Engineering a nanobody against an anti-sigma factor antagonist

A largely helical surface that mixes hydrophobic side chains with glutamines, acidic residues and exposed backbone poses a chemical problem: a binder must cover the nonpolar parts without leaving buried polar groups unpaired. Here that surface belongs to an anti-sigma factor antagonist from Mycobacteriales, and the binder is a nanobody of 122 residues. All structures and effects on binding come from computation rather than experiment.

Target sequence: MSVAENSTDSFRVDTELQNGAAILTVVGELDLATAPILQDAVDAVRGEATEALVVDLTGVEFLASAGMTVLVQSHQSVPDGVVFSVVATGAATARPLQLVGLDETFPIHASRQDALAATGDARRSDFA

Starting nanobody: EVQLVESGGGVVQPGGSLRLSCAASGFTLSNYNLYWYRQAAGIERELIASIIFGIFLSYVDSVKGRFTISRDNSENTMYLQMNSLRAEDTGLYYCAARNLDPSVPSEEYRYWGQGTLVTVSS

Structure prediction before any mutation:
Amino acid sequence: MSVAENSTDSFRVDTELQNGAAILTVVGELDLATAPILQDAVDAVRGEATEALVVDLTGVEFLASAGMTVLVQSHQSVPDGVVFSVVATGAATARPLQLVGLDETFPIHASRQDALAATGDARRSDFA
Amino acid sequence: EVQLVESGGGVVQPGGSLRLSCAASGFTLSNYNLYWYRQAAGIERELIASIIFGIFLSYVDSVKGRFTISRDNSENTMYLQMNSLRAEDTGLYYCAARNLDPSVPSEEYRYWGQGTLVTVSS
Repeated sequence: MSVAENSTDSFRVDTELQNGAAILTVVGELDLATAPILQDAVDAVRGEATEALVVDLTGVEFLASAGMTVLVQSHQSVPDGVVFSVVATGAATARPLQLVGLDETFPIHASRQDALAATGDARRSDFA
Repeated sequence: EVQLVESGGGVVQPGGSLRLSCAASGFTLSNYNLYWYRQAAGIERELIASIIFGIFLSYVDSVKGRFTISRDNSENTMYLQMNSLRAEDTGLYYCAARNLDPSVPSEEYRYWGQGTLVTVSS
């Protein structure tokens, strides 16, 4: 999918484009060393995400604060009308996100299907 | 010992301004993500402004351009400057803090203030 800058030996970001939604699937440990790889993937796809940008963390084994920072920056960088959301479950991702309060900043869904379904509601009710 | 205390609420006419303060004691605000909420009678508490990771500011659409969140680390205090107030801004305003480190003990996860009342009426 992407050039070498979107992966390392044990970390990668896979990109899918679907009806104006860009879905970034993150696999491995998301920490200080790998967070720039996710940032690059977000930057590369941002112009093509016309409806939604979804970051799927279900394959993430460890989430550090540097990774959370990229998520917040990505949320703030999407244009008006583009819905940003995160897919996360379990103790490695969803719980730390909730504990620091990022569930108040952007939606966190249990599946990408839920995230894509909620995009219509979010675009209709919240704008900014 | 550990608390957030809001102040600065009051009665103001439409178009007026208020500045809310949220003073922390017993802990350091710069270690926390910071939030202002408001709650009108009979309505769910609404997040209206936040400071995330010390640098990312966010506002709900209804207050953008009118409200400004800020903090002063030397005073260990967060502020909400509220300009061009409207009747629909009436409500109880709460500050909240959530620890930047998700591995801290549960008693350090978050703190809430008790709220300060803002009434916008002629």

Numbering runs sequentially along each chain and follows no antibody scheme. In the starting model, the nanobody's second binding loop, CDR2, lies against the target helix that carries Met68, Thr69, Val72, Gln73 and Gln76. CDR1, CDR3 and part of the framework meet a second stretch of the target, from Pro96 to Glu104. Each mutant is made from the running best and compared with it.

The mutation p.Ile52Leu, in CDR2, makes predicted binding stronger. Isoleucine rests against target Val72, and leucine keeps that contact while also reaching target Thr105. The two side chains are isomers, so the benefit probably comes from shape: moving the branch one carbon outward lets the same volume bridge both parts of the site. This mutant becomes the running best.

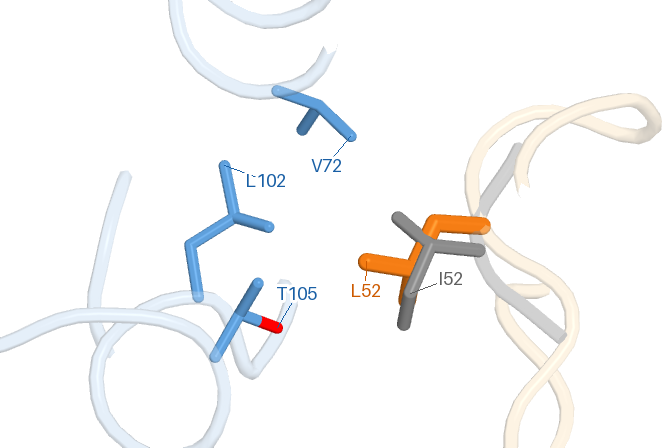
The mutation p.Ile52Leu, with the old side chain in gray, the new one in orange, and target Val72, Leu102 and Thr105 in blue. In every panel, a dashed line is a polar contact in that particular model; the description keeps to bonds found in a majority of the models.

In CDR3, p.Glu107Asp leaves predicted binding essentially unchanged. Neither acid makes a lasting contact with the target, so shortening the side chain while keeping its charge presumably matters little. Nanobody Tyr35 gains packing against target Gly101 without evident benefit, and Glu107 stays.

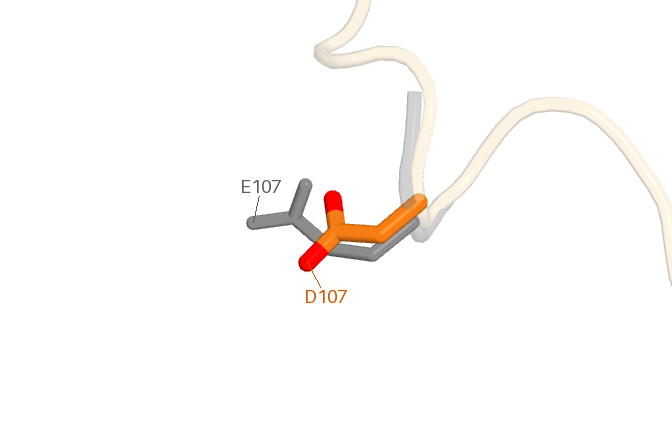
The site of p.Glu107Asp, with no target residue near enough to be drawn.

The CDR2 mutant p.Phe56Leu is predicted to bind far worse. The phenylalanine ring lies across target Thr69, Val72, Gln73 and Gln76, whereas the leucine mutant cannot be placed reliably on the target. Leucine is also hydrophobic, which suggests that the breadth and flatness of the ring are what suit this helix face. Phe56 is retained.

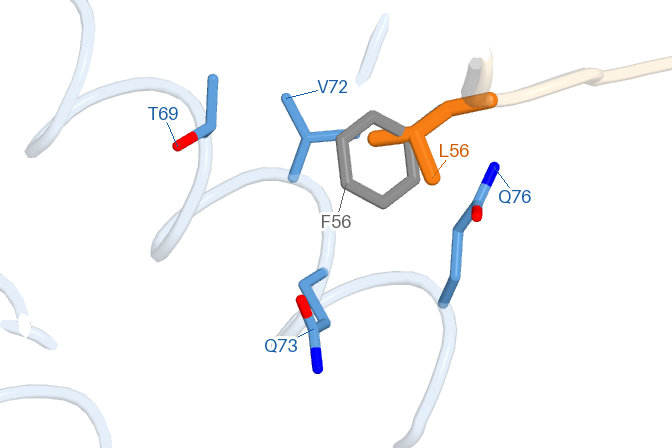
The p.Phe56Leu mutant laid onto the earlier design's pose, beside target Thr69, Val72, Gln73 and Gln76.

The predicted effect of p.Arg98Tyr, in CDR3, is about neutral. Arginine forms a hydrogen bond to the backbone of target Gln98, lies against Val100 and Gly101, and makes salt bridges with Asp103 and Glu104. Tyrosine keeps only the packing, while nanobody Arg110 takes over the bond to target Gln98. The salt bridges therefore seem dispensable, at least when the other interactions are supplied. The running best keeps Arg98.

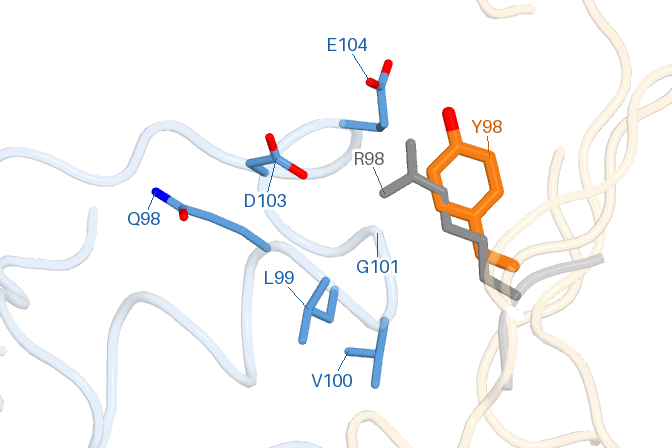
The mutation p.Arg98Tyr among target Gln98, Leu99, Val100, Gly101, Asp103 and Glu104.

With p.Asn33Gln in CDR1, the nanobody is expected to be a much weaker binder. Asparagine forms a hydrogen bond to the backbone of target Val100, and the mutant yields no dependable model of the complex. Glutamine offers the same amide one methylene farther out. Because a backbone partner has little freedom to move, the extra length plausibly spoils the geometry. The mutation is dropped.

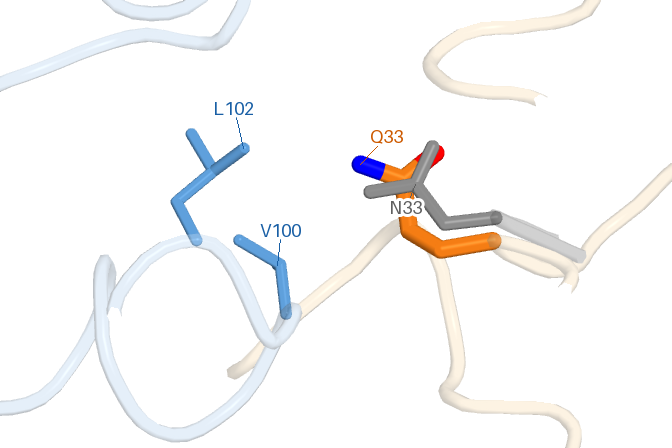
The mutation p.Asn33Gln beside target Val100 and Leu102.

The CDR2 mutation p.Ser58Leu is predicted to stabilize the complex. Serine only grazes target Gln76, while the larger leucine settles against it. The backbone of nanobody Leu57 loses its hydrogen bond to that glutamine, but the added packing apparently outweighs the loss. Even a polar residue such as glutamine has methylene groups that a nonpolar neighbor can cover. Leu58 joins Leu52 in the running best.

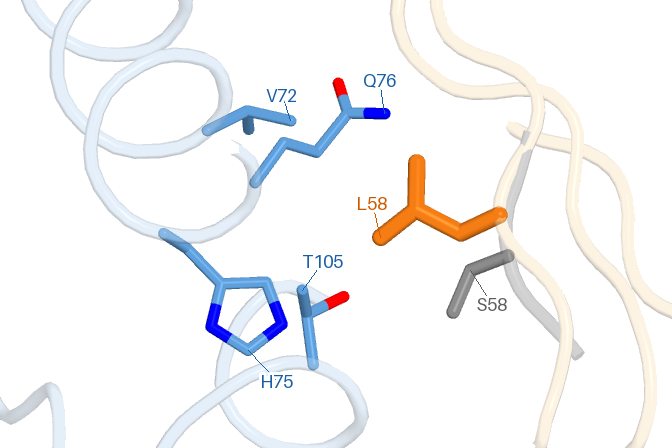
The mutation p.Ser58Leu with target Val72, His75, Gln76 and Thr105.

At the same position, p.Leu58His weakens predicted binding. Histidine gives up the packing on target Gln76 for a hydrogen bond to His75 and contact with Thr105. Elsewhere, nanobody Tyr37 meets target Glu104, nanobody Leu52 meets target Leu102, and the backbone bond from nanobody Leu57 returns. These gains do not explain the result, although the cost of stripping water from a polar ring may contribute. Leu58 remains.

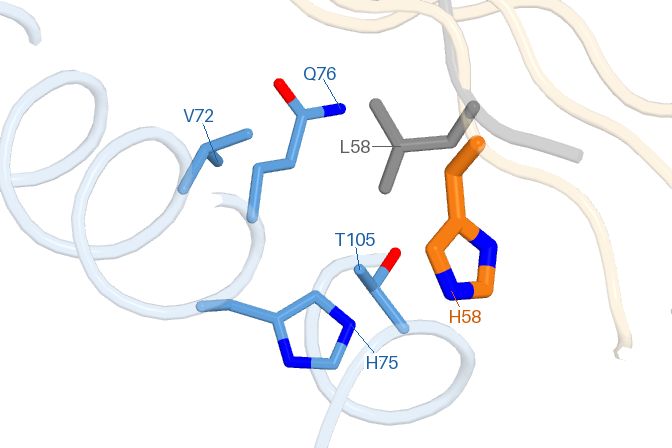
The mutation p.Leu58His with target Val72, His75, Gln76 and Thr105.

For p.Tyr109Val, in CDR3, the predicted effect is negative. Tyrosine leans on target Leu99, which the much shorter valine scarcely reaches, so the mutation probably uncovers a hydrophobic side chain. New contacts of nanobody Tyr37 with target Glu104 and of nanobody Pro102 with target Val100 do not make up the difference. Tyr109 is kept.

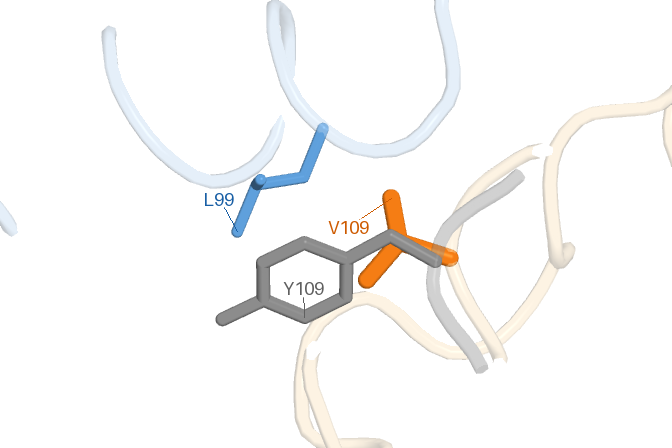
The mutation p.Tyr109Val next to target Leu99.

Also in CDR3, p.Pro102Arg is predicted to destabilize the complex. Proline sits against target Pro96 and Leu99, and arginine keeps both contacts while extending to Met68. All of these partners are nonpolar, so a likely explanation is that a charged group enters surroundings that cannot compensate for its lost water. The mutation is not carried forward.

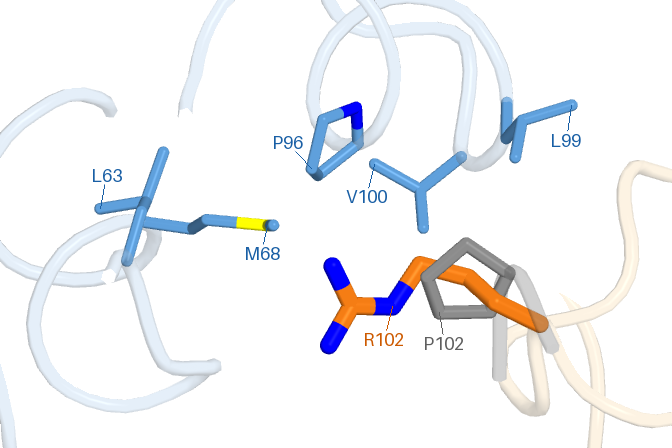
The mutation p.Pro102Arg among target Leu63, Met68, Pro96, Leu99 and Val100.

Introducing p.Phe56Ile into CDR2 makes predicted binding far weaker. In the running best the ring covers target Thr69, Val72 and Gln73; with isoleucine, the position of the nanobody becomes uncertain. A compact side chain branched near the backbone probably cannot spread along the helix as the ring does. Phe56 stays.

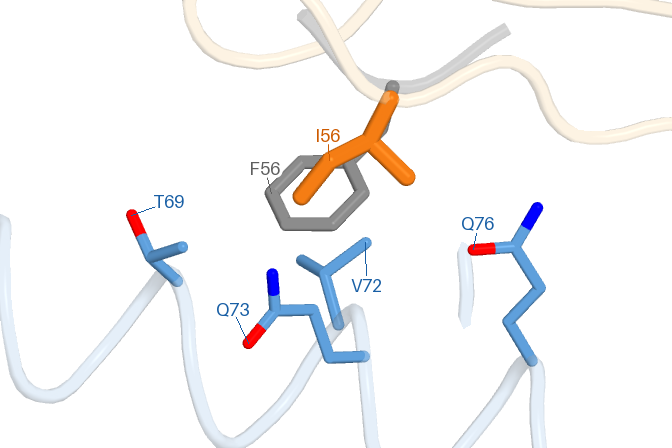
The mutation p.Phe56Ile beside target Thr69, Val72, Gln73 and Gln76.

The CDR3 mutant p.Pro102Ile is expected to be a stronger binder. Isoleucine touches the same target residues as proline, Pro96 and Leu99. Nanobody Tyr37 gains contact with target Glu104, but that also happens in mutants predicted to bind worse, so the contacts alone do not account for the gain. Isoleucine may fit the nonpolar patch more closely than proline, without the charge that arginine brings. Ile102 enters the running best alongside Leu52 and Leu58.

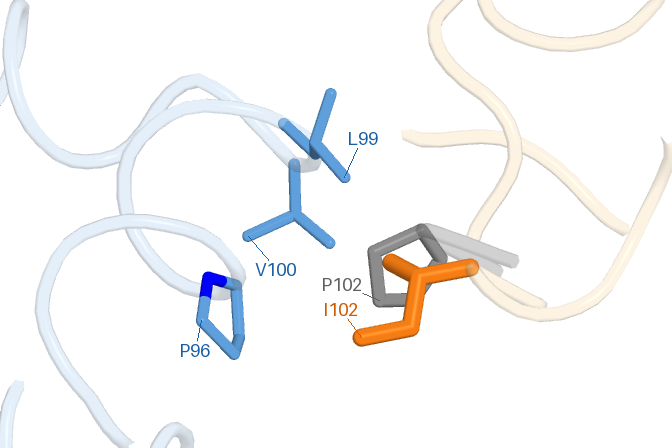
The mutation p.Pro102Ile with target Pro96, Leu99 and Val100.

In CDR1, p.Asn33Thr has a strongly negative predicted effect. It removes the amide that bonds to the backbone of target Val100, and no trustworthy arrangement of the complex emerges. Threonine can donate a hydrogen bond, but its hydroxyl lies closer to the main chain. Together with the glutamine mutant, this suggests that the position needs a donor of just the length that asparagine provides. Asn33 is retained.

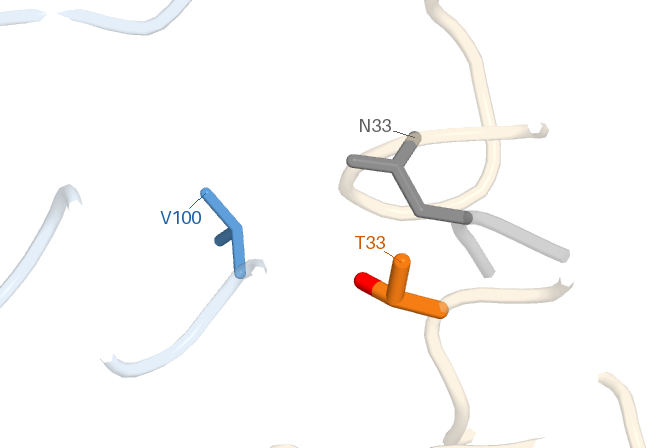
The mutation p.Asn33Thr next to target Val100.

A nanobody carrying p.Arg98Ile in CDR3 is predicted to bind much worse. Isoleucine contacts target Leu99 and Val100 but lacks arginine's hydrogen bond to the Gln98 backbone, its packing on Gly101 and its salt bridge with Glu104. Nanobody Leu52 also loses touch with target Thr105. Since tyrosine is tolerated here, loss of charge is unlikely to be the whole cause. The difference may be that the tyrosine mutant still covers target Gly101 and has a substitute for the backbone bond. Arg98 remains.

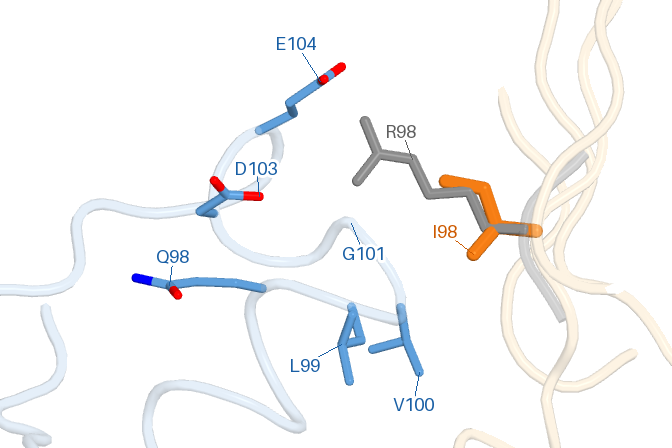
The mutation p.Arg98Ile among target Gln98, Leu99, Val100, Gly101, Asp103 and Glu104.

The mutation p.Phe56His, in CDR2, is predicted to destabilize the complex greatly. Histidine keeps contact with target Val72 and Gln73 and adds both packing and a hydrogen bond at Gln76, which also regains its bond to the backbone of nanobody Leu57. However, target Thr69 loses contact with both this position and nanobody Phe53. A smaller, polar ring apparently cannot replace the hydrophobic face of phenylalanine, even with extra hydrogen bonds. The running best is unchanged.

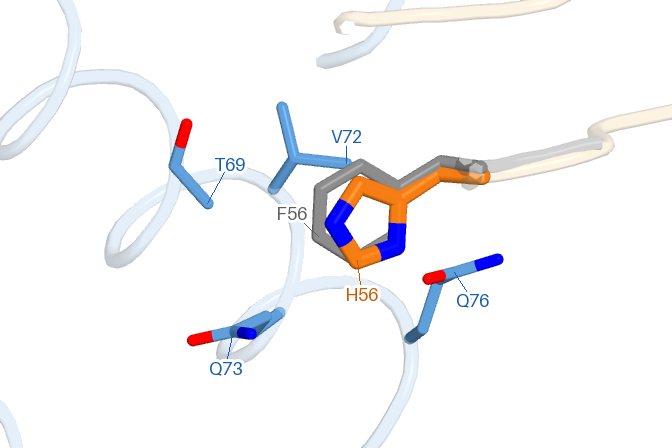
The mutation p.Phe56His beside target Thr69, Val72, Gln73 and Gln76.

With p.Phe53Ala, also in CDR2, predicted binding is far weaker. Phenylalanine nestles among target Met68, Thr69, Val72 and Leu102, where the two stretches of the site meet, and the alanine mutant has no well-defined binding mode. A methyl group presumably leaves most of this hydrophobic space empty. Phe53 is kept.

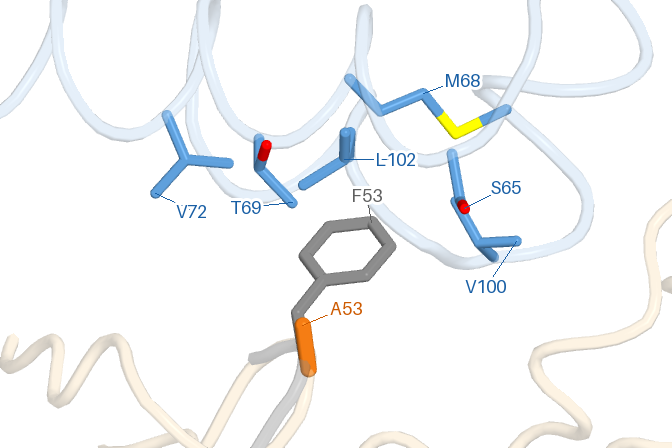
The p.Phe53Ala mutant laid onto the earlier design's pose, with target Ser65, Met68, Thr69, Val72, Val100 and Leu102.

Made again in a running best that now includes Leu58 and Ile102, p.Phe56Leu has a large negative predicted effect. The ring that covers target Thr69, Val72 and Gln73 is gone, and once more the complex cannot be modelled with confidence. The gains at other positions do not seem to relieve the need for phenylalanine, and the mutation is discarded.

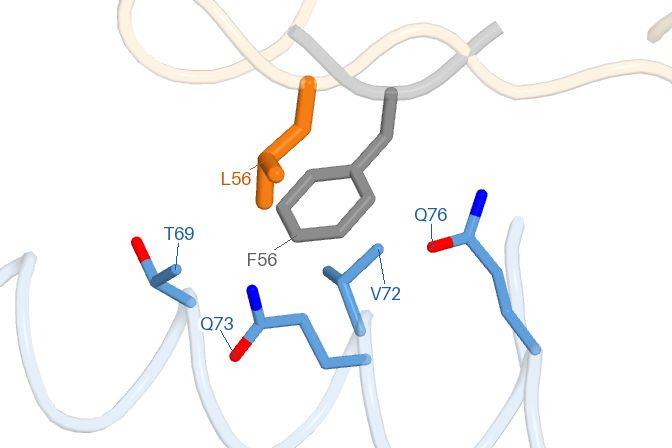
The mutation p.Phe56Leu beside target Thr69, Val72, Gln73 and Gln76.

The best design overall is p.Ile52Leu+p.Ser58Leu+p.Pro102Ile. It is predicted to bind far better than the starting nanobody, and its interface is modelled with confidence.

Final sequence: EVQLVESGGGVVQPGGSLRLSCAASGFTLSNYNLYWYRQAAGIERELIASILFGIFLLYVDSVKGRFTISRDNSENTMYLQMNSLRAEDTGLYYCAARNLDISVPSEEYRYWGQGTLVTVSS

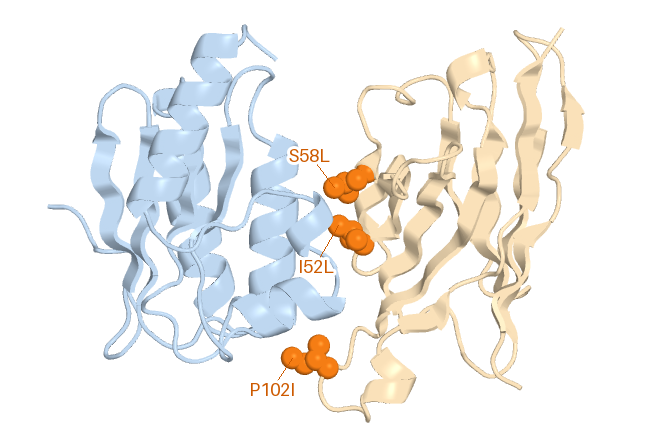
The whole final complex, with the target in pale blue, the nanobody in pale orange, and the side chains changed by p.Ile52Leu+p.Ser58Leu+p.Pro102Ile as orange spheres.

Against this target, the predictions favor a hydrophobic CDR2 built around two phenylalanines. Nanobody Phe53 reaches between target Met68, Val72 and Leu102, while nanobody Phe56 lies along the helix from target Thr69 to Gln73. Leucines at nanobody positions 52 and 58 extend this surface to target Thr105 and Gln76. In CDR3, they favor isoleucine at 102 and the long reach of tyrosine at 109, which together cover target Pro96 and Leu99.

Among the polar contacts, the predictions favor keeping the target backbone paired. Nanobody position 33 calls for asparagine, which joins Tyr35 in bonding to target Val100. Position 98 suits arginine or, about equally, tyrosine, both of which span target Val100 and Gly101. The changes to avoid in the nanobody are aliphatic residues or histidine at 56, truncation at 53 or 109, a longer or shorter donor at 33, histidine at 58, isoleucine at 98 and arginine at 102.